# Side-chain swaps in a minibinder against a DUF5082 protein

Target, a DUF5082 domain-containing protein from Lactobacillales: MSNSENILLEMREIKIKKERMQDYVTQLNTKHISSKHVREDRDTTKMSGKKYDEQHEATKTIITTCVDKVKAEKEHAVHELNKKIMAYDVKLLTLGANYGLAVLAEEAEKSKNKEK

Starting design, a 93-residue minibinder: MSIYKEILKALLKDAKGKPGSAEEAFKELVAMIEKLKRQARKALLKVADGEDDEDDLKAIVRIVDELEELVEAMEEIYKRQRKGGYKDEDDDD

Co-folded model of the target and the binder:
Amino acid sequence: MSNSENILLEMREIKIKKERMQDYVTQLNTKHISSKHVREDRDTTKMSGKKYDEQHEATKTIITTCVDKVKAEKEHAVHELNKKIMAYDVKLLTLGANYGLAVLAEEAEKSKNKEK
Amino acid sequence: MSIYKEILKALLKDAKGKPGSAEEAFKELVAMIEKLKRQARKALLKVADGEDDEDDLKAIVRIVDELEELVEAMEEIYKRQRKGGYKDEDDDD
């Protein structure tokens, strides 16, 4: 297999890996992690009493803290996968340039063989 | 994972009947969230090291799904605790 053909095969493999990883990033981005139900509830509480209010606020804090942590974990995963996608893009650009050089070298070698 | 879903169902069922059970359910859910976060980080390190195995990518998405479900369970328990303070086992009145 020629050098240019080997480079082309490598580019196709990397493109497939990149597209697969983009699909997983898309799946992650469709997940909605929010504290919507807890935040909306705070203004509708009719019960009063210092002890009840303290328990209510402690529970809301635990839940909103967990929501924030889970949201940050999803965002971290997306960030790391996007870094890999960018690395694939750089590799594809490099391989594309190397492919062009390989084709030119193969044409030059072909011309030398004809002169013999 | 089916085991994790069975635990979640049991926690939601227990939380509906007793004042102290919601606190126990929250503690278990927080612990499960921390464990899943560690598992996601391990899978991400494998992907970062250039081992972009499809199984690791699937695990990351699955773990985020499970984390979302745990947060939804916490919110559901919170909502039931507010409603449960007014009604016993009969649905009427």

The site ran along the target's helices, from R20 and Y24 at one end, past L28 and V70, to I63 and D41 at the other. The binder met it mainly with helices 2 and 3. All structures and binding outcomes here were computed, not measured. Each trial was compared with the parent, the best design up to that point.

## Trial 1: Y78M

Y78M was predicted to bind about as tightly as the parent. On helix 3, the tyrosine had touched target V38, H56, T59, K60 and I63 and hydrogen-bonded to D41. Methionine kept only T59, K60 and I63, suggesting that the ring and its hydrogen bond were dispensable.

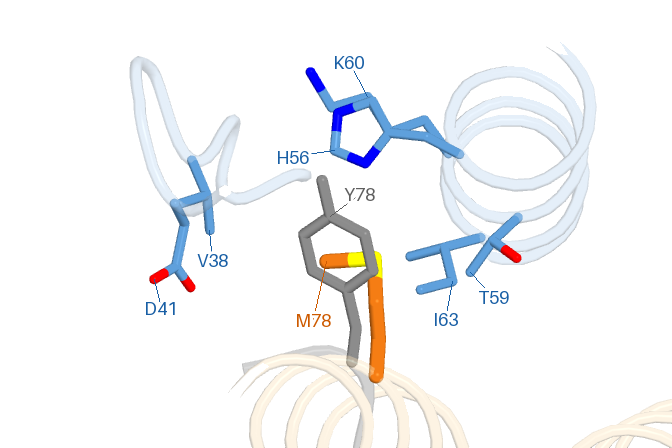
Y78M beside target D41, T59, K60 and I63, with the old side chain gray, the new one orange and target residues blue. Throughout, dashed lines are the polar contacts of just the one model drawn; a bond that most other predictions lack is treated as absent in the text.

## Trial 2: Y78H

Y78H also left predicted binding essentially unchanged. The smaller ring lay against target H56, T59 and I63, giving up V38, D41 and K60. The starting design remained the parent.

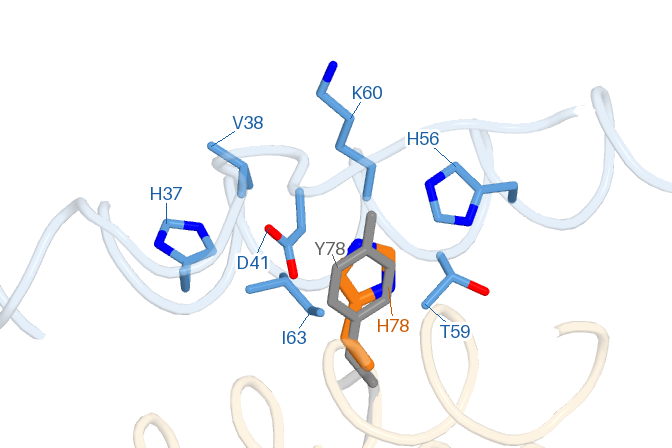
Y78H with target H56, T59 and I63.

## Trial 3: E54W/L67Q

E54W/L67Q was predicted to bind more weakly. Near the start of helix 3, E54 had touched target R20 and hydrogen-bonded to Y24. Tryptophan left Y24 and lay against I16, K17 and R20. Farther along, Q67 still met target V70, but placed a polar amide against a nonpolar side chain. Either swap could have been costly.

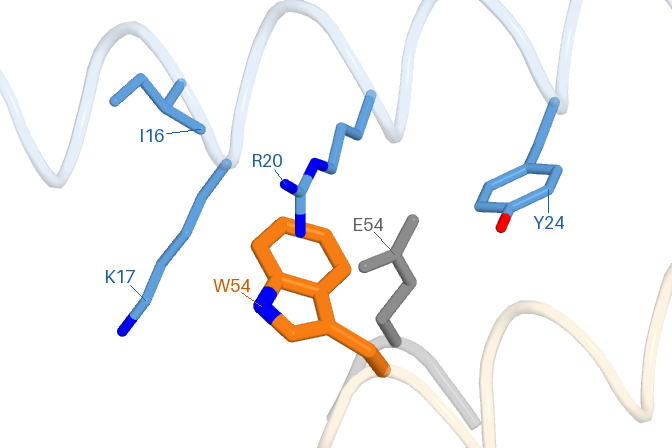
E54W with target I16, K17, R20 and Y24.

## Trial 4: V64I/V71I

V64I/V71I was predicted to bind more tightly and became the parent. Both positions lie in the middle of helix 3. I64 kept valine's contacts with target L28, K31 and K74 and added E73, while I71 kept target V67 and V70 and added C66. Isoleucine is branched like valine but one carbon larger, so it probably filled the interface better. The share of each swap was unknown.

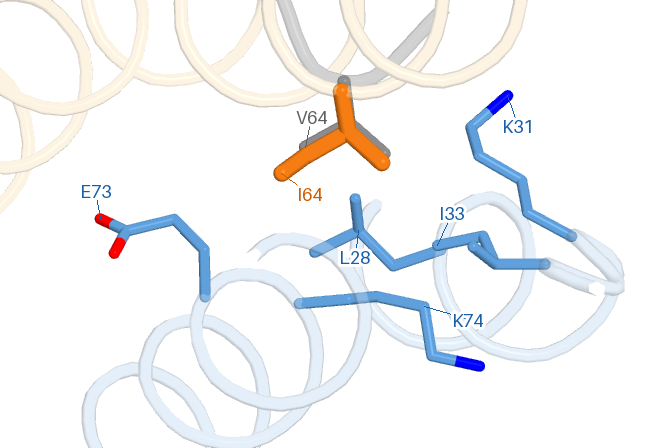
V64I with target L28, K31, E73 and K74.

## Trial 5: R80I/R82E

R80I/R82E made little difference to predicted binding. Position 80 had no lasting contact with the target as either residue. R82, late in helix 3, had formed a salt bridge with target D41 and a backbone hydrogen bond to Y52, and touched T44 and H56. Glutamate only grazed R42 and H56, so those interactions apparently contributed little.

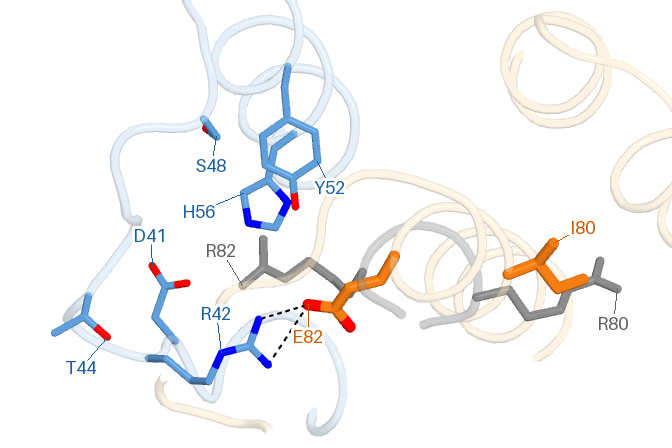
R82E and R80I with target D41, R42, Y52 and H56.

## Trial 6: F26S/R41Y

F26S/R41Y was predicted to bind far more weakly, and no reliable bound arrangement emerged. On helix 2, F26 had covered target T59 and I63, while R41 had touched target H76 and formed a salt bridge with E73. Serine removes most of the nonpolar surface and tyrosine removes the charge, so either loss might have mattered.

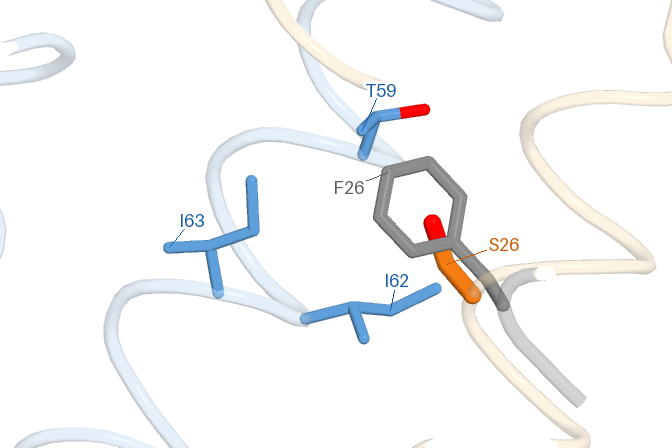
F26S with target T59, I62 and I63.

## Trial 7: K58E/I71V

With K58E/I71V, the binder was expected to bind more weakly. Position 58 on helix 3 touched target Y24 with either charge. Valine at 71 kept target V67 and V70 but lost C66. This fitted a benefit from isoleucine, although the charge reversal could also have been responsible.

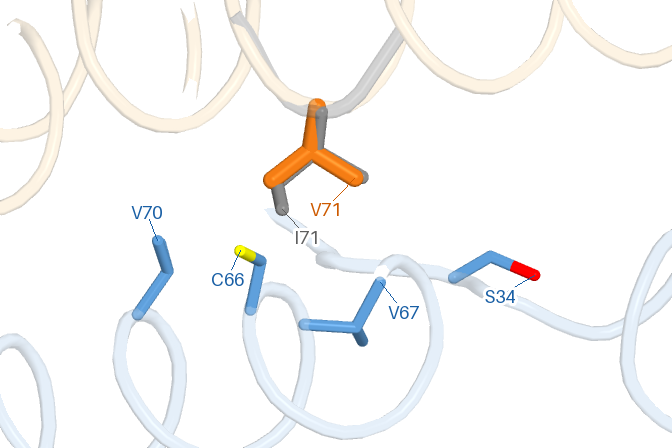
I71V with target C66, V67 and V70.

## Trial 8: R41L/L57Y

R41L/L57Y was predicted to bind far more weakly, and its placement on the target was uncertain. Leucine at 41 could not replace the salt bridge to target E73. On helix 3, L57 had sat among target M21, Y24 and L81, a nonpolar patch that may not accommodate a bulky, polar-tipped tyrosine.

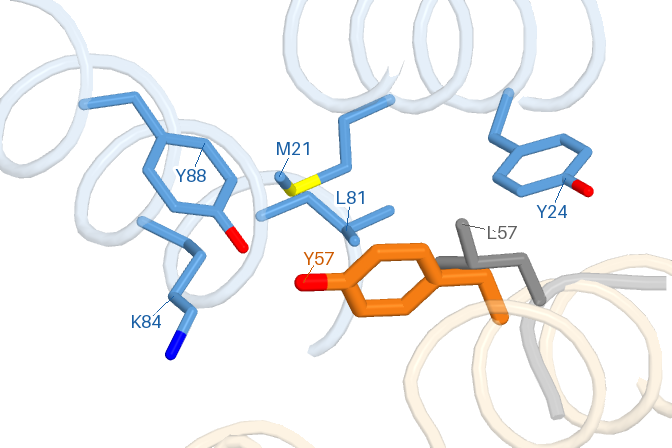
L57Y with target M21, Y24 and L81.

## Trial 9: L57R

L57R alone was predicted to bind far more weakly, again without a trustworthy bound structure. Arginine brought length and charge to the position that had faced target M21, Y24 and L81. Together with the tyrosine variant, this suggested that the patch suits a compact hydrophobic residue.

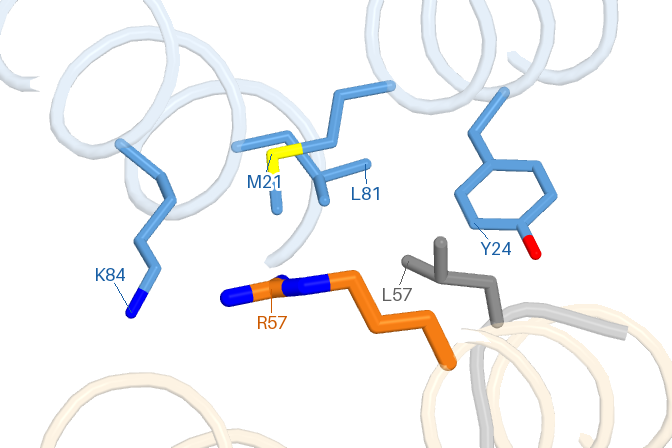
L57R with target M21, Y24, L81 and K84.

## Trial 10: F26Y/R41T

For F26Y/R41T, the prediction was much weaker binding. Y26 left target T59 and I63 for I62 and T65, and the short T41 lost target E73 and H76. Binder L57 also lost target L81. Every variant lacking R41 had fared badly, but each carried a second swap, so the arginine's role was not isolated.

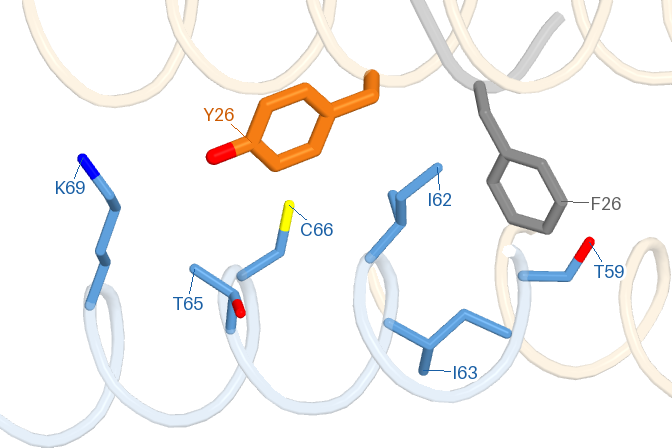
F26Y with target T59, I62, I63 and T65.

## Trial 11: F26H/M74W

F26H/M74W was predicted to bind far more weakly, and the binder shifted on the target. H26 touched I62 instead of target T59 and I63. On helix 3, M74 had lain across target I63 and C66, whereas tryptophan kept only I63. A more polar residue and a bulkier one may together have disrupted packing around I63.

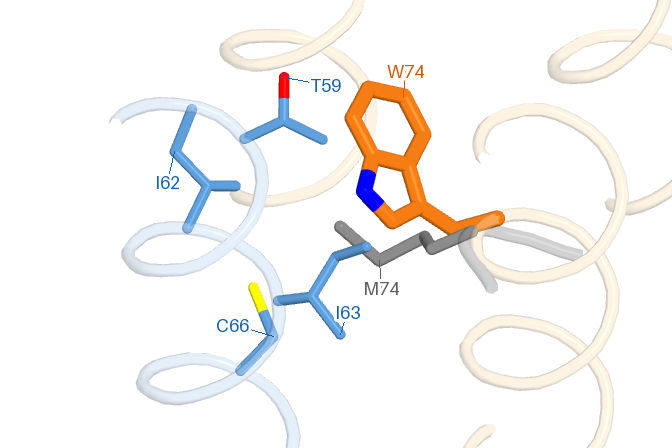
M74W with target I62, I63 and C66.

## Trial 12: L44A

Predicted binding held roughly steady with L44A. This helix 2 position kept target A77 and exchanged L81 for E80, while binder R41 gained hydrogen bonds with target E73 and H76, perhaps compensating. Binder I64 and I71 lost target E73 and C66, so those particular contacts may not fully explain the earlier gain.

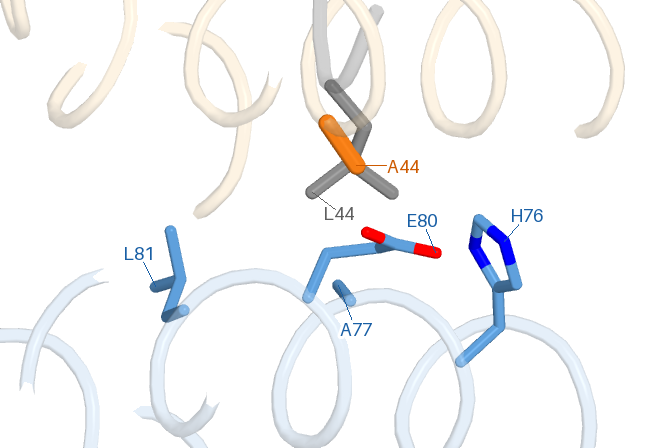
L44A with target A77, E80 and L81.

## Trial 13: E54T

E54T was predicted to bind more weakly. In the parent, glutamate formed a salt bridge with target R20 and a hydrogen bond with Y24. The shorter, neutral threonine kept only a hydrogen bond to R20, and nearby binder D52 lost target M21 and Y88. As with tryptophan, losing the charge and the link to Y24 was a plausible cause.

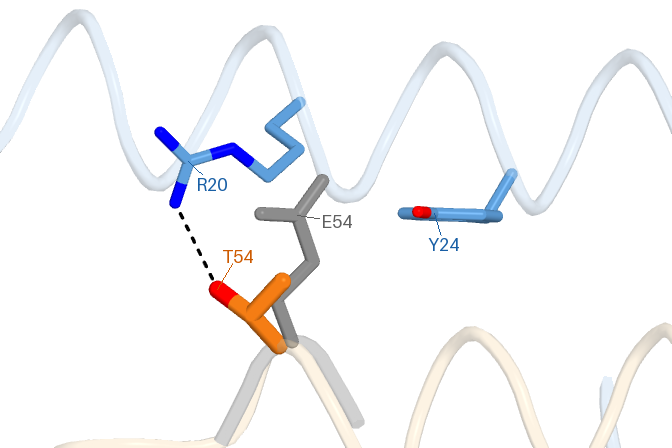
E54T with target R20 and Y24.

## Trial 14: E68M

E68M was predicted to bind more tightly and was carried forward as the parent. Midway along helix 3, glutamate had only brushed target K31 and H32. Methionine settled against K31 and I33 in that target loop. Its flexible, nonpolar chain probably suited the isoleucine and the lysine's hydrocarbon stem better than a carboxylate did.

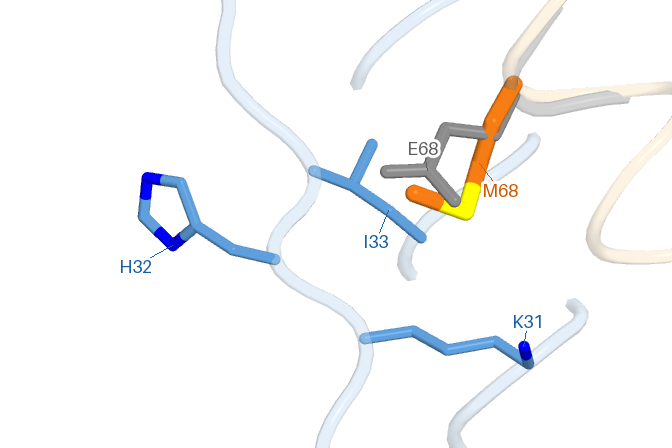
E68M with target K31, H32 and I33.

## Trial 15: E75D/R82I

E75D/R82I was predicted to bind about as well as the new parent. On helix 3, D75 kept glutamate's contacts with target S35 and H37 and added hydrogen bonds to the backbone of K36, H37 and V38. I82 kept target H56 but lost the D41 salt bridge. The effects may have cancelled, or both may have been small.

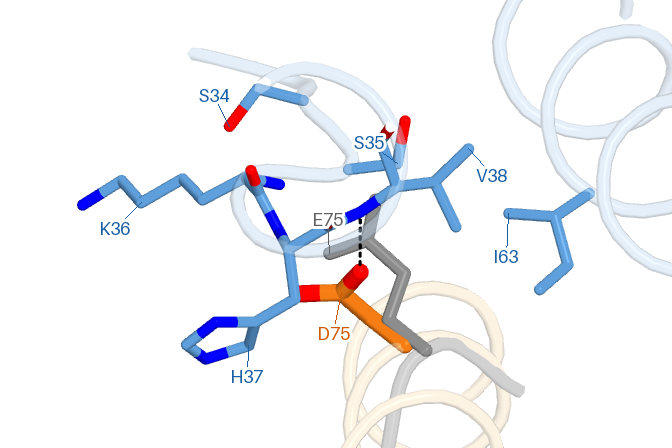
E75D with target S35, K36, H37 and V38.

## Trial 16: F26M

F26M brought no clear change in predicted binding. Methionine kept target I63 and exchanged T59 for I62, while binder Q81 gained a hydrogen bond to T59. A nonpolar chain that still reached I63 seemed sufficient without a ring.

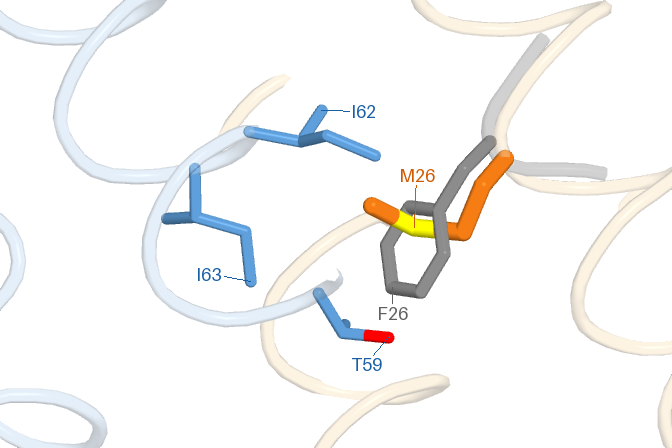
F26M with target T59, I62 and I63.

## Trial 17: D53E/E75D

D53E/E75D was level with the parent in predicted binding. Loop position 53 made no sustained target contact before or after. D75 again hydrogen-bonded to the backbone of target K36, H37 and V38. R82 was retained this time, so the extra bonds seemed to offer little, perhaps because they replaced bonds to water.

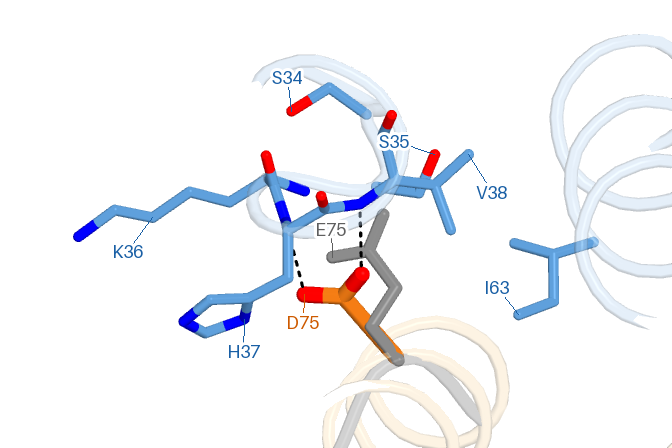
E75D against target S35, K36, H37 and V38.

## Trial 18: Y78F/R82E

Y78F/R82E was predicted to bind about as tightly as the parent. F78 kept the packing against target V38, H56, T59, K60 and I63, and E82 still touched H56. Both lost target D41, again suggesting that its polar contacts were optional.

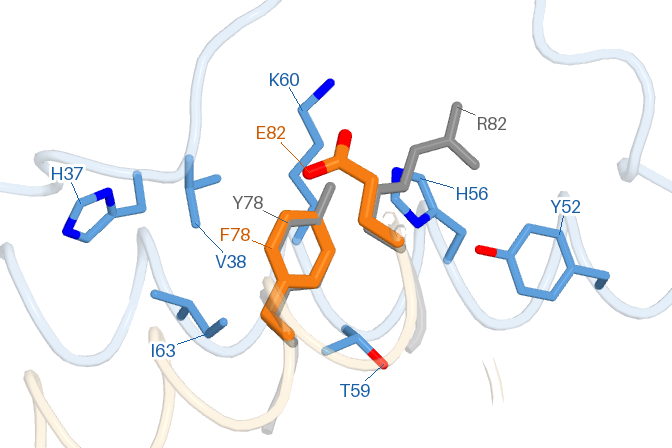
Y78F and R82E with target V38, H56, T59, K60 and I63.

## The resulting design

The best design carried V64I/E68M/V71I. It was predicted to bind far more tightly than the starting design, with a confidently modelled interface.

Final sequence: MSIYKEILKALLKDAKGKPGSAEEAFKELVAMIEKLKRQARKALLKVADGEDDEDDLKAIVRIIDELMELIEAMEEIYKRQRKGGYKDEDDDD

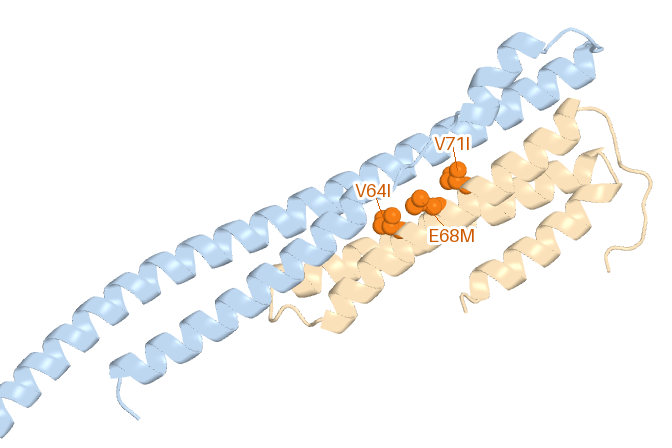
The final complex, with the target pale blue, the binder pale orange and the changed side chains as orange spheres.

## What the target wants

The predictions favored nonpolar packing along binder helix 3: leucine at 57 against target M21, Y24 and L81, methionine at 68 against target K31 and I33, and isoleucines at 64 and 71, which were introduced together, against target L28 and V70. They also favored glutamate at 54 beside target R20 and Y24.

Binder position 26 accepted phenylalanine or methionine against target I63. R41, M74, L67 and K58 looked worth keeping, though each was changed only alongside another swap. Positions 44, 75, 78 and 82 tolerated the replacements tried, and polar bonds to target D41 or the K36–V38 backbone brought no clear predicted benefit.

The clearest things to avoid were arginine at binder position 57 and loss of the glutamate at 54. Less certainly, the predictions disfavored polar residues at 26 or 67, large aromatics at 57 or 74, and loss of the positive charge facing target E73.